# Substitutions in a minibinder against archease

The target is the protein archease, from Archaea.

Target sequence: MRAMQKRLSPAVKKGVVEGMSGTCGGFELLPHTADIMVRAKGRSIEEAFSNAAVGMYEVMTSVASIEPLEDREVVAEGFDLENLLYNFLENLLVLLDTEGFLVSRVKSLRISKTEEGYRLTAVVSGERFSPDKHESRVLVKAITYHEMRIYREDNCYVVEYVPDI

Starting binder sequence: SEYERLAEEALDLVDKGEDPEKAKEILDFLLSSPENEIFYKKWFERYKGKSEEEVKKIFEDAGVPVKPRMLKAFKYMKEKQ

Structure prediction before any mutation:
């Protein structure tokens, strides 16, 4: 995907995709009233979930400033894909809560079907938050189901959600 | 630190069942801070000998809500111990 082509006035919010299609990857942050929507894409549901996770940290800080120095294993379960995404993102926030851990990269992520729904295992990479290094934008207080959507568009899986900030 | 002092103050209020509005205000501040790890560490140290249900009851009896992520963090820290 080329850089965003929409000419942004000073009042235009960040992260608008100008109707280009055929590109499956990454994330964007979209204005949403007083909040921000994360929209992520991937050629697989795993890639879309991975990009959705990294997008959550871009809400809170500059992901470019997070060096992938340490790994963490994350496991989540859910009775459907939305519940799985909710639990996965909340478990990442627990790493931030308990260890100050910021994620810039998902090294691997696998989703498996289970009798009760789905199981997700991931290895994420990042580093501990440091106020001297990492910008403090806003904290994600919680993940919500509000406007959470997981769907296909063309050849892409798309994940959208609105974190509570 | 100031965050450590505030965490101890809020948790003391909860334990005593005193001034739930002040306890809530302190917790809202700490949990909205990029330094919220300081609260979670103090919280775990104080209650690590109790079950999640016991901690939830302590907070409910004090009139201070426990959010689901607080219980997830507590469980995570117990498992890591």
């Amino acid at each position: 995907m080329r850089a965003m082509q929409k000419r942004l006035s000073p009042a235009v919010k960040k992260g608008v995709v100008e109707g280009m299609s055929g590109t499956c990857g990454g994330f964007e942050l979209l204005p949403h009233t007083a909040d921000i929507m994360v929209r992520a894409k991937g050629r697989s549901i795993e890639e879309a979930f991975s990009n959705a996770a990294v997008g959550m940290y871009e809400v809170m800080t500059s992901v470019a400033s997070i060096e992938p120095l340490e790994d963490r294993e994350v496991v989540a379960e859910g009775f459907d894909l939305e519940n799985l995404l909710y639990n996965f993102l909340e478990n990442l926030l627990v790493l931030l809560d308990t260890e100050g851990f910021l994620v810039s990269r998902v090294k691997s992520l696998r989703i498996s079907k289970t009798e009760e729904g789905y199981r997700l295992t991931a290895v994420v990479s990042g580093e501990r938050f440091s106020p001297d290094k990492h910008e403090s934008r806003v904290l994600v207080k919680a993940i919500t189901y509000h406007e959470m959507r997981i769907y296909r568009e063309d050849n892409c899986y798309v994940v959208e959600y609105v974190p509570d900030i | 630190s100031e965050y450590e002092r505030l965490a101890e103050e809020a948790l003391d209020l909860v334990d005593k069942g005193e001034d739930p509005e002040k306890a809530k205000e302190i917790l809202d501040f700490l949990l909205s801070s990029p330094e919220n790890e300081i609260f979670y560490k103090k919280w775990f140290e104080r209650y690590k000998g109790k079950s999640e249900e016991e901690v939830k009851k302590i907070f409910e009896d004090a009139g201070v809500p426990v959010k689901p992520r607080m219980l997830k963090a507590f469980k995570y820290m117990k498992e890591k111990q």

All structures and binding outcomes here are predicted by a model, and none is measured in an experiment.

## Binder helices 3 and 5 and the loop before helix 3

Problem: What does A73G do in the binder's helix 5?

Solution: The score is essentially unchanged, so the starting design remains the running best. Alanine and glycine both only graze the target's Val94 and Thr98, suggesting that the methyl group contributes little.

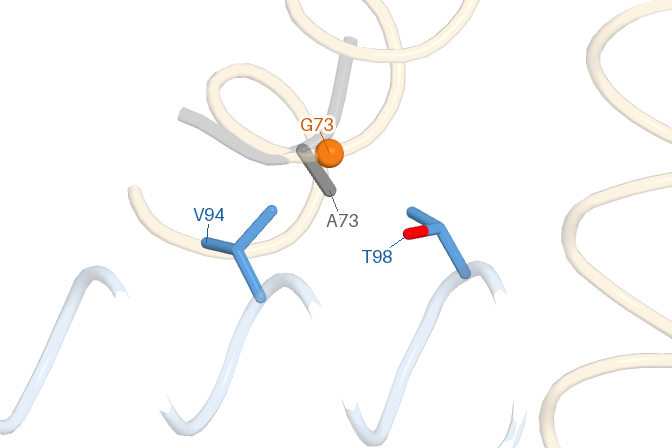
A73G beside target Val94 and Thr98, with the old side chain in gray, the new in orange and target residues in blue. Only one of the repeated predictions is pictured each time, with dashes for its possible hydrogen bonds; some don't hold up in repeat predictions, and the text doesn't count them.

Problem: How does Y40F fare in binder helix 3?

Solution: Predicted binding stays level, and Tyr40 is retained. Either ring rests against the target's Asp97, so the tyrosine hydroxyl appears dispensable.

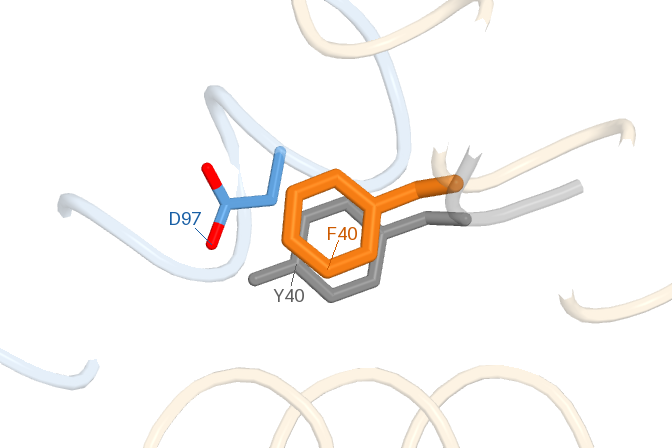
Y40F beside target Asp97.

Problem: What follows from K80H in binder helix 5?

Solution: The model finds binding about as likely, and Lys80 stays. Lysine forms a salt bridge with the target's Glu99, while the shorter, mostly neutral histidine makes no lasting contact. That bridge seems to add little.

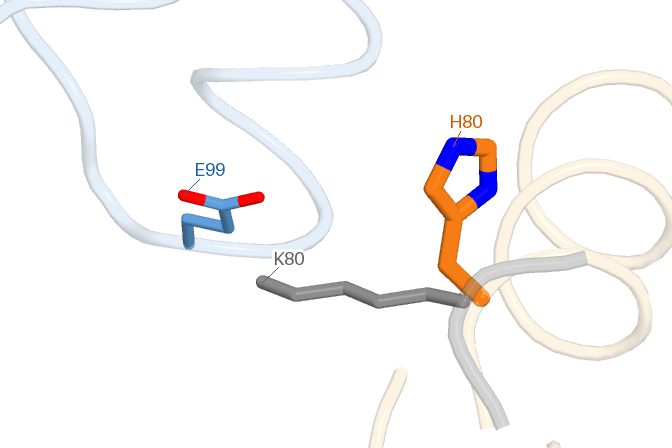
K80H beside target Glu99.

Problem: What is the effect of S33N in the binder loop before helix 3?

Solution: The design ties with the running best and is set aside. Both small polar side chains merely brush the target's Leu139.

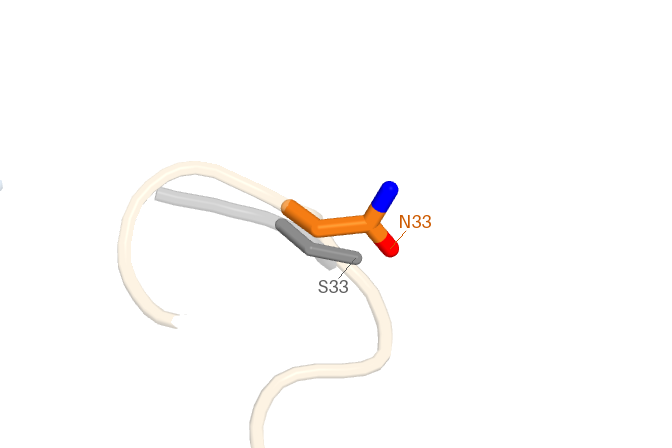
S33N, with no target residue near enough to draw.

Problem: How does the design respond to R69N in binder helix 5?

Solution: It is inferior by the score, so Arg69 stays. Arginine lies against the target's Leu93 and Val94, forms a salt bridge with Asp97 and hydrogen-bonds to the backbone of Val140 and Lys141. Short, uncharged asparagine probably cannot span these partners, although the model cannot place this variant reliably, leaving its contacts unknown.

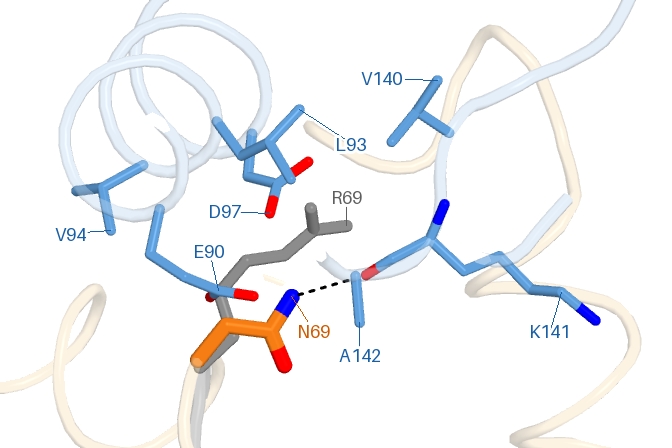
R69N among target residues including Leu93, Val94, Asp97, Val140 and Lys141.

## Binder helices 2 and 3

Problem: What does L31H do in binder helix 2?

Solution: The design is predicted to bind more tightly and becomes the running best. The contacts do not explain why, since leucine and histidine both scarcely reach the target's Leu139. Binder Glu37 gains a backbone hydrogen bond to target Asp97, but that bond also appears with A73G, without benefit.

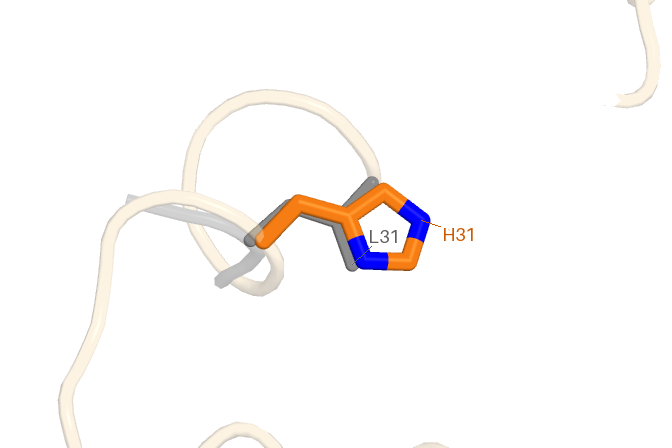
L31H, with no target residue near enough to draw.

Problem: With His31 in place, how does Y40D fare in binder helix 3?

Solution: By the model, binding becomes less likely, and the substitution is dropped. Tyrosine rests on the target's Asp97, whereas aspartate touches Thr98 instead, and binder Asn36 loses its hydrogen bond to Asp97. Removing the ring and bringing negative charge near an acidic residue may both hurt.

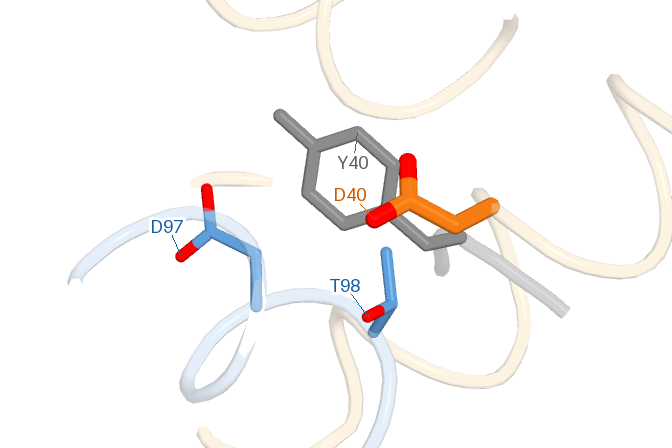
Y40D beside target Asp97 and Thr98.

Problem: What comes of N36G in binder helix 3?

Solution: The score holds about steady, and the running best stands. Glycine gives up asparagine's hydrogen bond to the target's Asp97 and has no stable contact of its own. Meanwhile, binder Pro34 gains contact with target Leu96 and Leu139, and binder Glu35 with target Phe129, which may offset the loss.

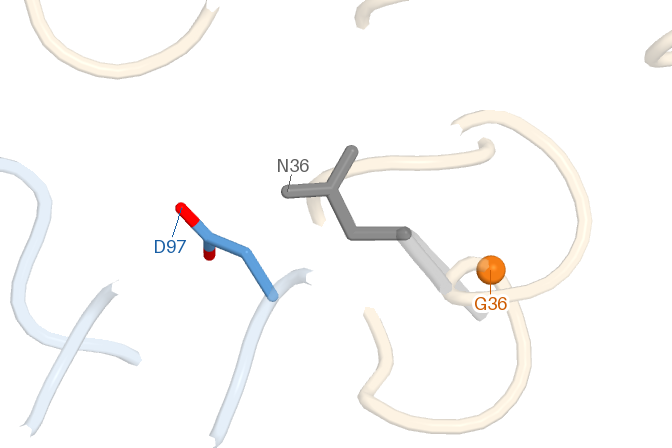
N36G beside target Asp97.

Problem: What does Y40F do in helix 3 now that the binder carries His31?

Solution: Predicted binding is again unchanged, and Tyr40 stays. Phenylalanine keeps the ring contact with the target's Asp97. Binder Glu37 loses its backbone hydrogen bond to that residue at no evident cost.

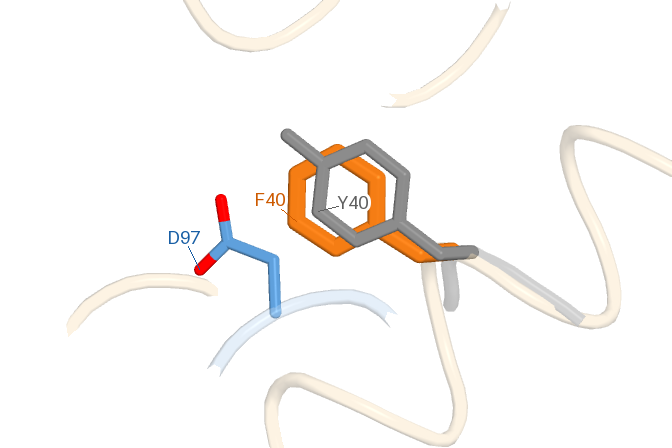
Y40F in the His31 design, beside target Asp97.

## The binder loop and the start of helix 3

Problem: How does P34F in the binder loop affect the design?

Solution: It is far superior by the score and takes over as the running best. Proline contacts only the target's Phe129, while phenylalanine also reaches Met60, Ser136, Val138 and Leu139. The larger ring probably shields this mostly nonpolar patch from water, covering surface that proline leaves unused.

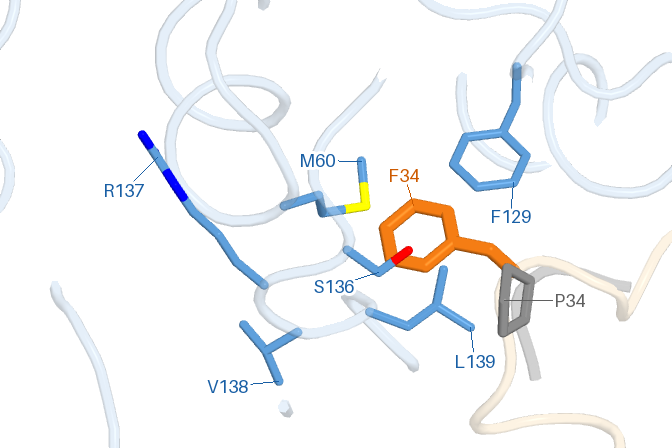
P34F among target residues including Met60, Phe129, Ser136, Val138 and Leu139.

Problem: What happens with E37L in binder helix 3?

Solution: Binding is about equally likely by the model, so Glu37 remains. Glutamate lies against the target's Thr98 and Glu99 and forms a salt bridge with Arg128, while leucine only skims the stretch from Leu96 to Gly100. Binder Lys41 also no longer sits near Arg128, so relief from repulsion may balance the lost bridge.

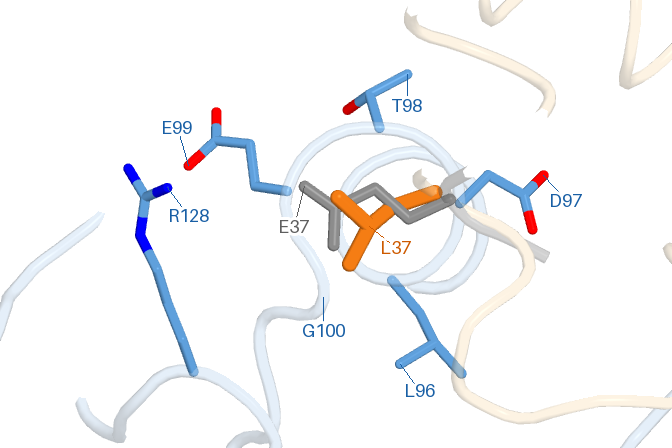
E37L beside target Leu96 through Gly100 and Arg128.

Problem: What does N36I do in binder helix 3?

Solution: Tighter binding is predicted, making this the running best. Isoleucine trades asparagine's hydrogen bond to the target's Asp97 for packing against Leu96, Asp97 and Leu139. A branched hydrocarbon plausibly suits the two leucines better than a polar amide does.

Other contacts shift too. Binder Asp28 gains a salt bridge with target Lys141, and binder Lys72 settles against target Glu90. Binder Arg69 exchanges its contacts with target Glu90 and Val94 for a hydrogen bond to the Val140 backbone.

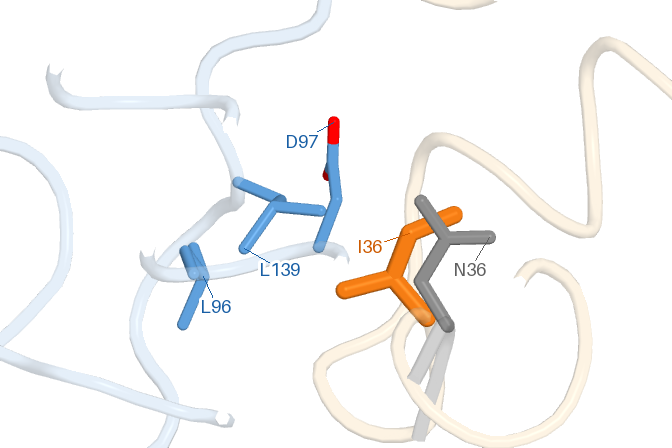
N36I beside target Leu96, Asp97 and Leu139.

Problem: How does I36Y fare at that same binder position?

Solution: The design is predicted to bind more weakly, and Ile36 is kept. Tyrosine touches the same three target residues and even adds a hydrogen bond to Asp97. However, the binder's Asp28, Arg69 and Lys72 lose their polar links to the target's Lys141, Val140 and Asn87, respectively, while Arg69 returns to Glu90 and Val94. The bulkier ring may nudge the binder into a poorer fit.

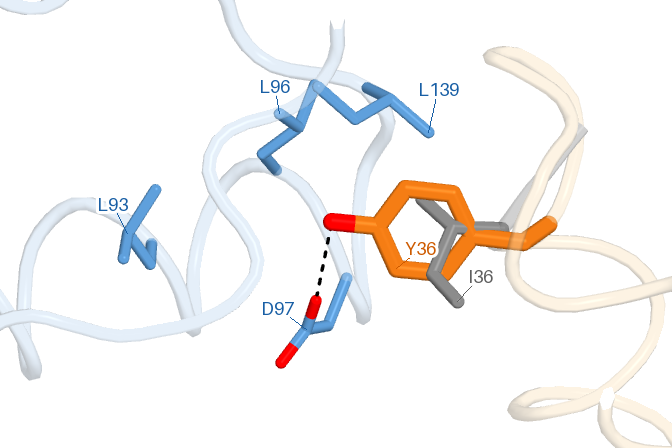
I36Y beside target Leu93, Leu96, Asp97 and Leu139.

## Binder helices 3 and 5 around target Asp97, Glu99 and Arg128

Problem: What is the result of Y40W in binder helix 3?

Solution: The model makes binding far less likely, so Tyr40 stays. Tryptophan still rests on the target's Asp97, but binder Ile36 loses contact with target Leu96 and Asp97, and the bridge from binder Asp28 to target Lys141 disappears. The double ring may be too large, displacing its neighbor. Taken with the phenylalanine and aspartate trials, this suggests that a single ring fits best.

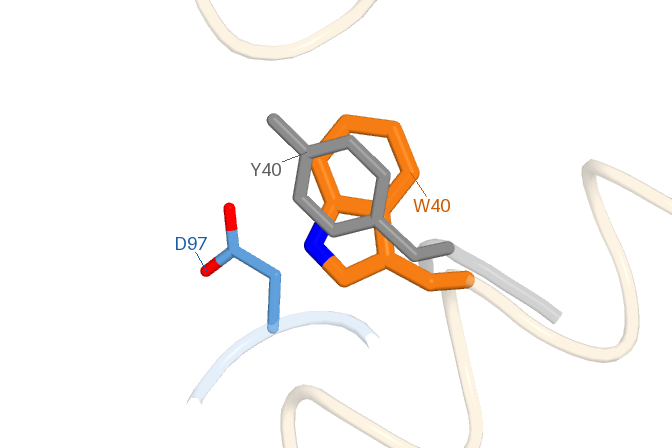
Y40W beside target Asp97.

Problem: What does Y76R do in binder helix 5?

Solution: It is comparable by the score and is not carried forward. Tyrosine covers the target's Val94, Leu95 and Thr98 and hydrogen-bonds to Glu99. Arginine keeps the Val94 and Thr98 contacts, adding a hydrogen bond to Thr98 and a salt bridge with Glu99. It also loses Leu95 and approaches the target's positive Arg72, so gains and losses may cancel.

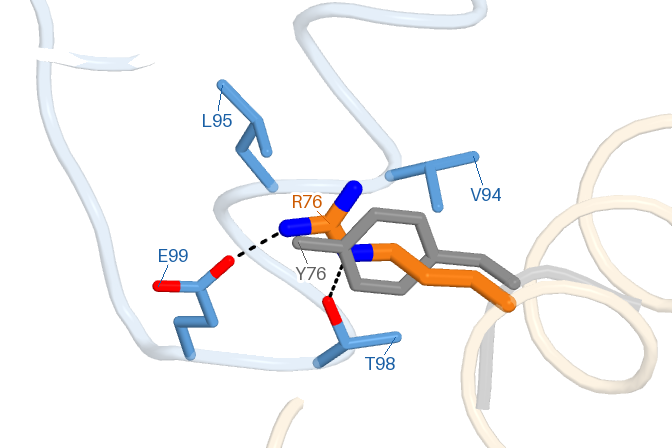
Y76R beside target Val94, Leu95, Thr98 and Glu99.

Problem: How does the design respond to K41Y in binder helix 3?

Solution: Predicted binding hardly moves, and Lys41 is retained. Tyrosine removes a positive charge near the target's Arg128 but finds no steady partner, and binder Ile36 loses contact with target Leu96. Easing this repulsion brings no net gain.

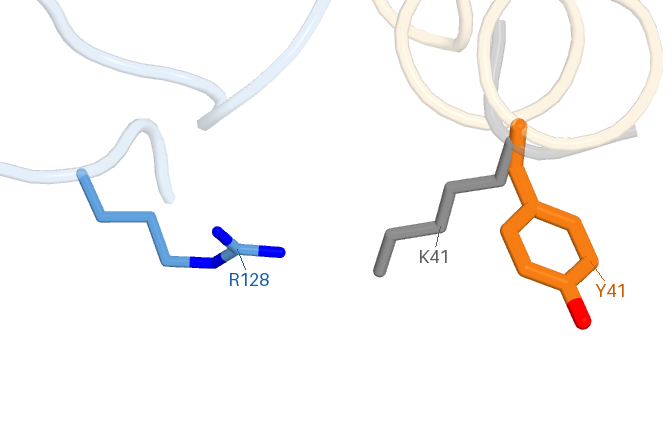
K41Y beside target Arg128.

## The whole interface

The best design overall carries L31H, P34F and N36I. It is far superior to the start by the score, and the model is confident of its interface.

Final binder sequence: SEYERLAEEALDLVDKGEDPEKAKEILDFLHSSFEIEIFYKKWFERYKGKSEEEVKKIFEDAGVPVKPRMLKAFKYMKEKQ

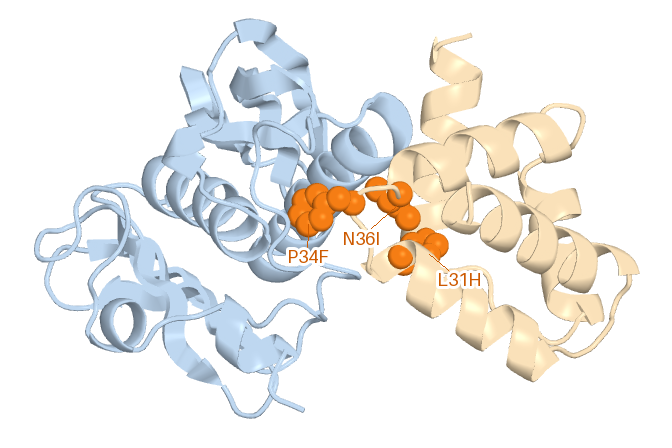
The final complex, with the target in pale blue, the binder in pale orange and side chains that differ from the start as orange spheres.

The predictions favor nonpolar side chains of suitable size: an aromatic ring at binder position 34 against the target's Met60, Phe129, Val138 and Leu139, and a compact, branched residue at 36 against its Leu96 and Leu139. Binder position 40 suits tyrosine or phenylalanine over target Asp97. Position 69 favors arginine, whose length and charge reach the target's Asp97 and the backbone of Val140 and Lys141. Histidine is preferred to leucine at binder position 31, for unclear reasons.

Binder positions 33, 37, 41, 73, 76 and 80 tolerate the substitutions tried, even where a salt bridge is lost. The predictions argue against aspartate or tryptophan at 40, tyrosine in place of isoleucine at 36, and asparagine at 69.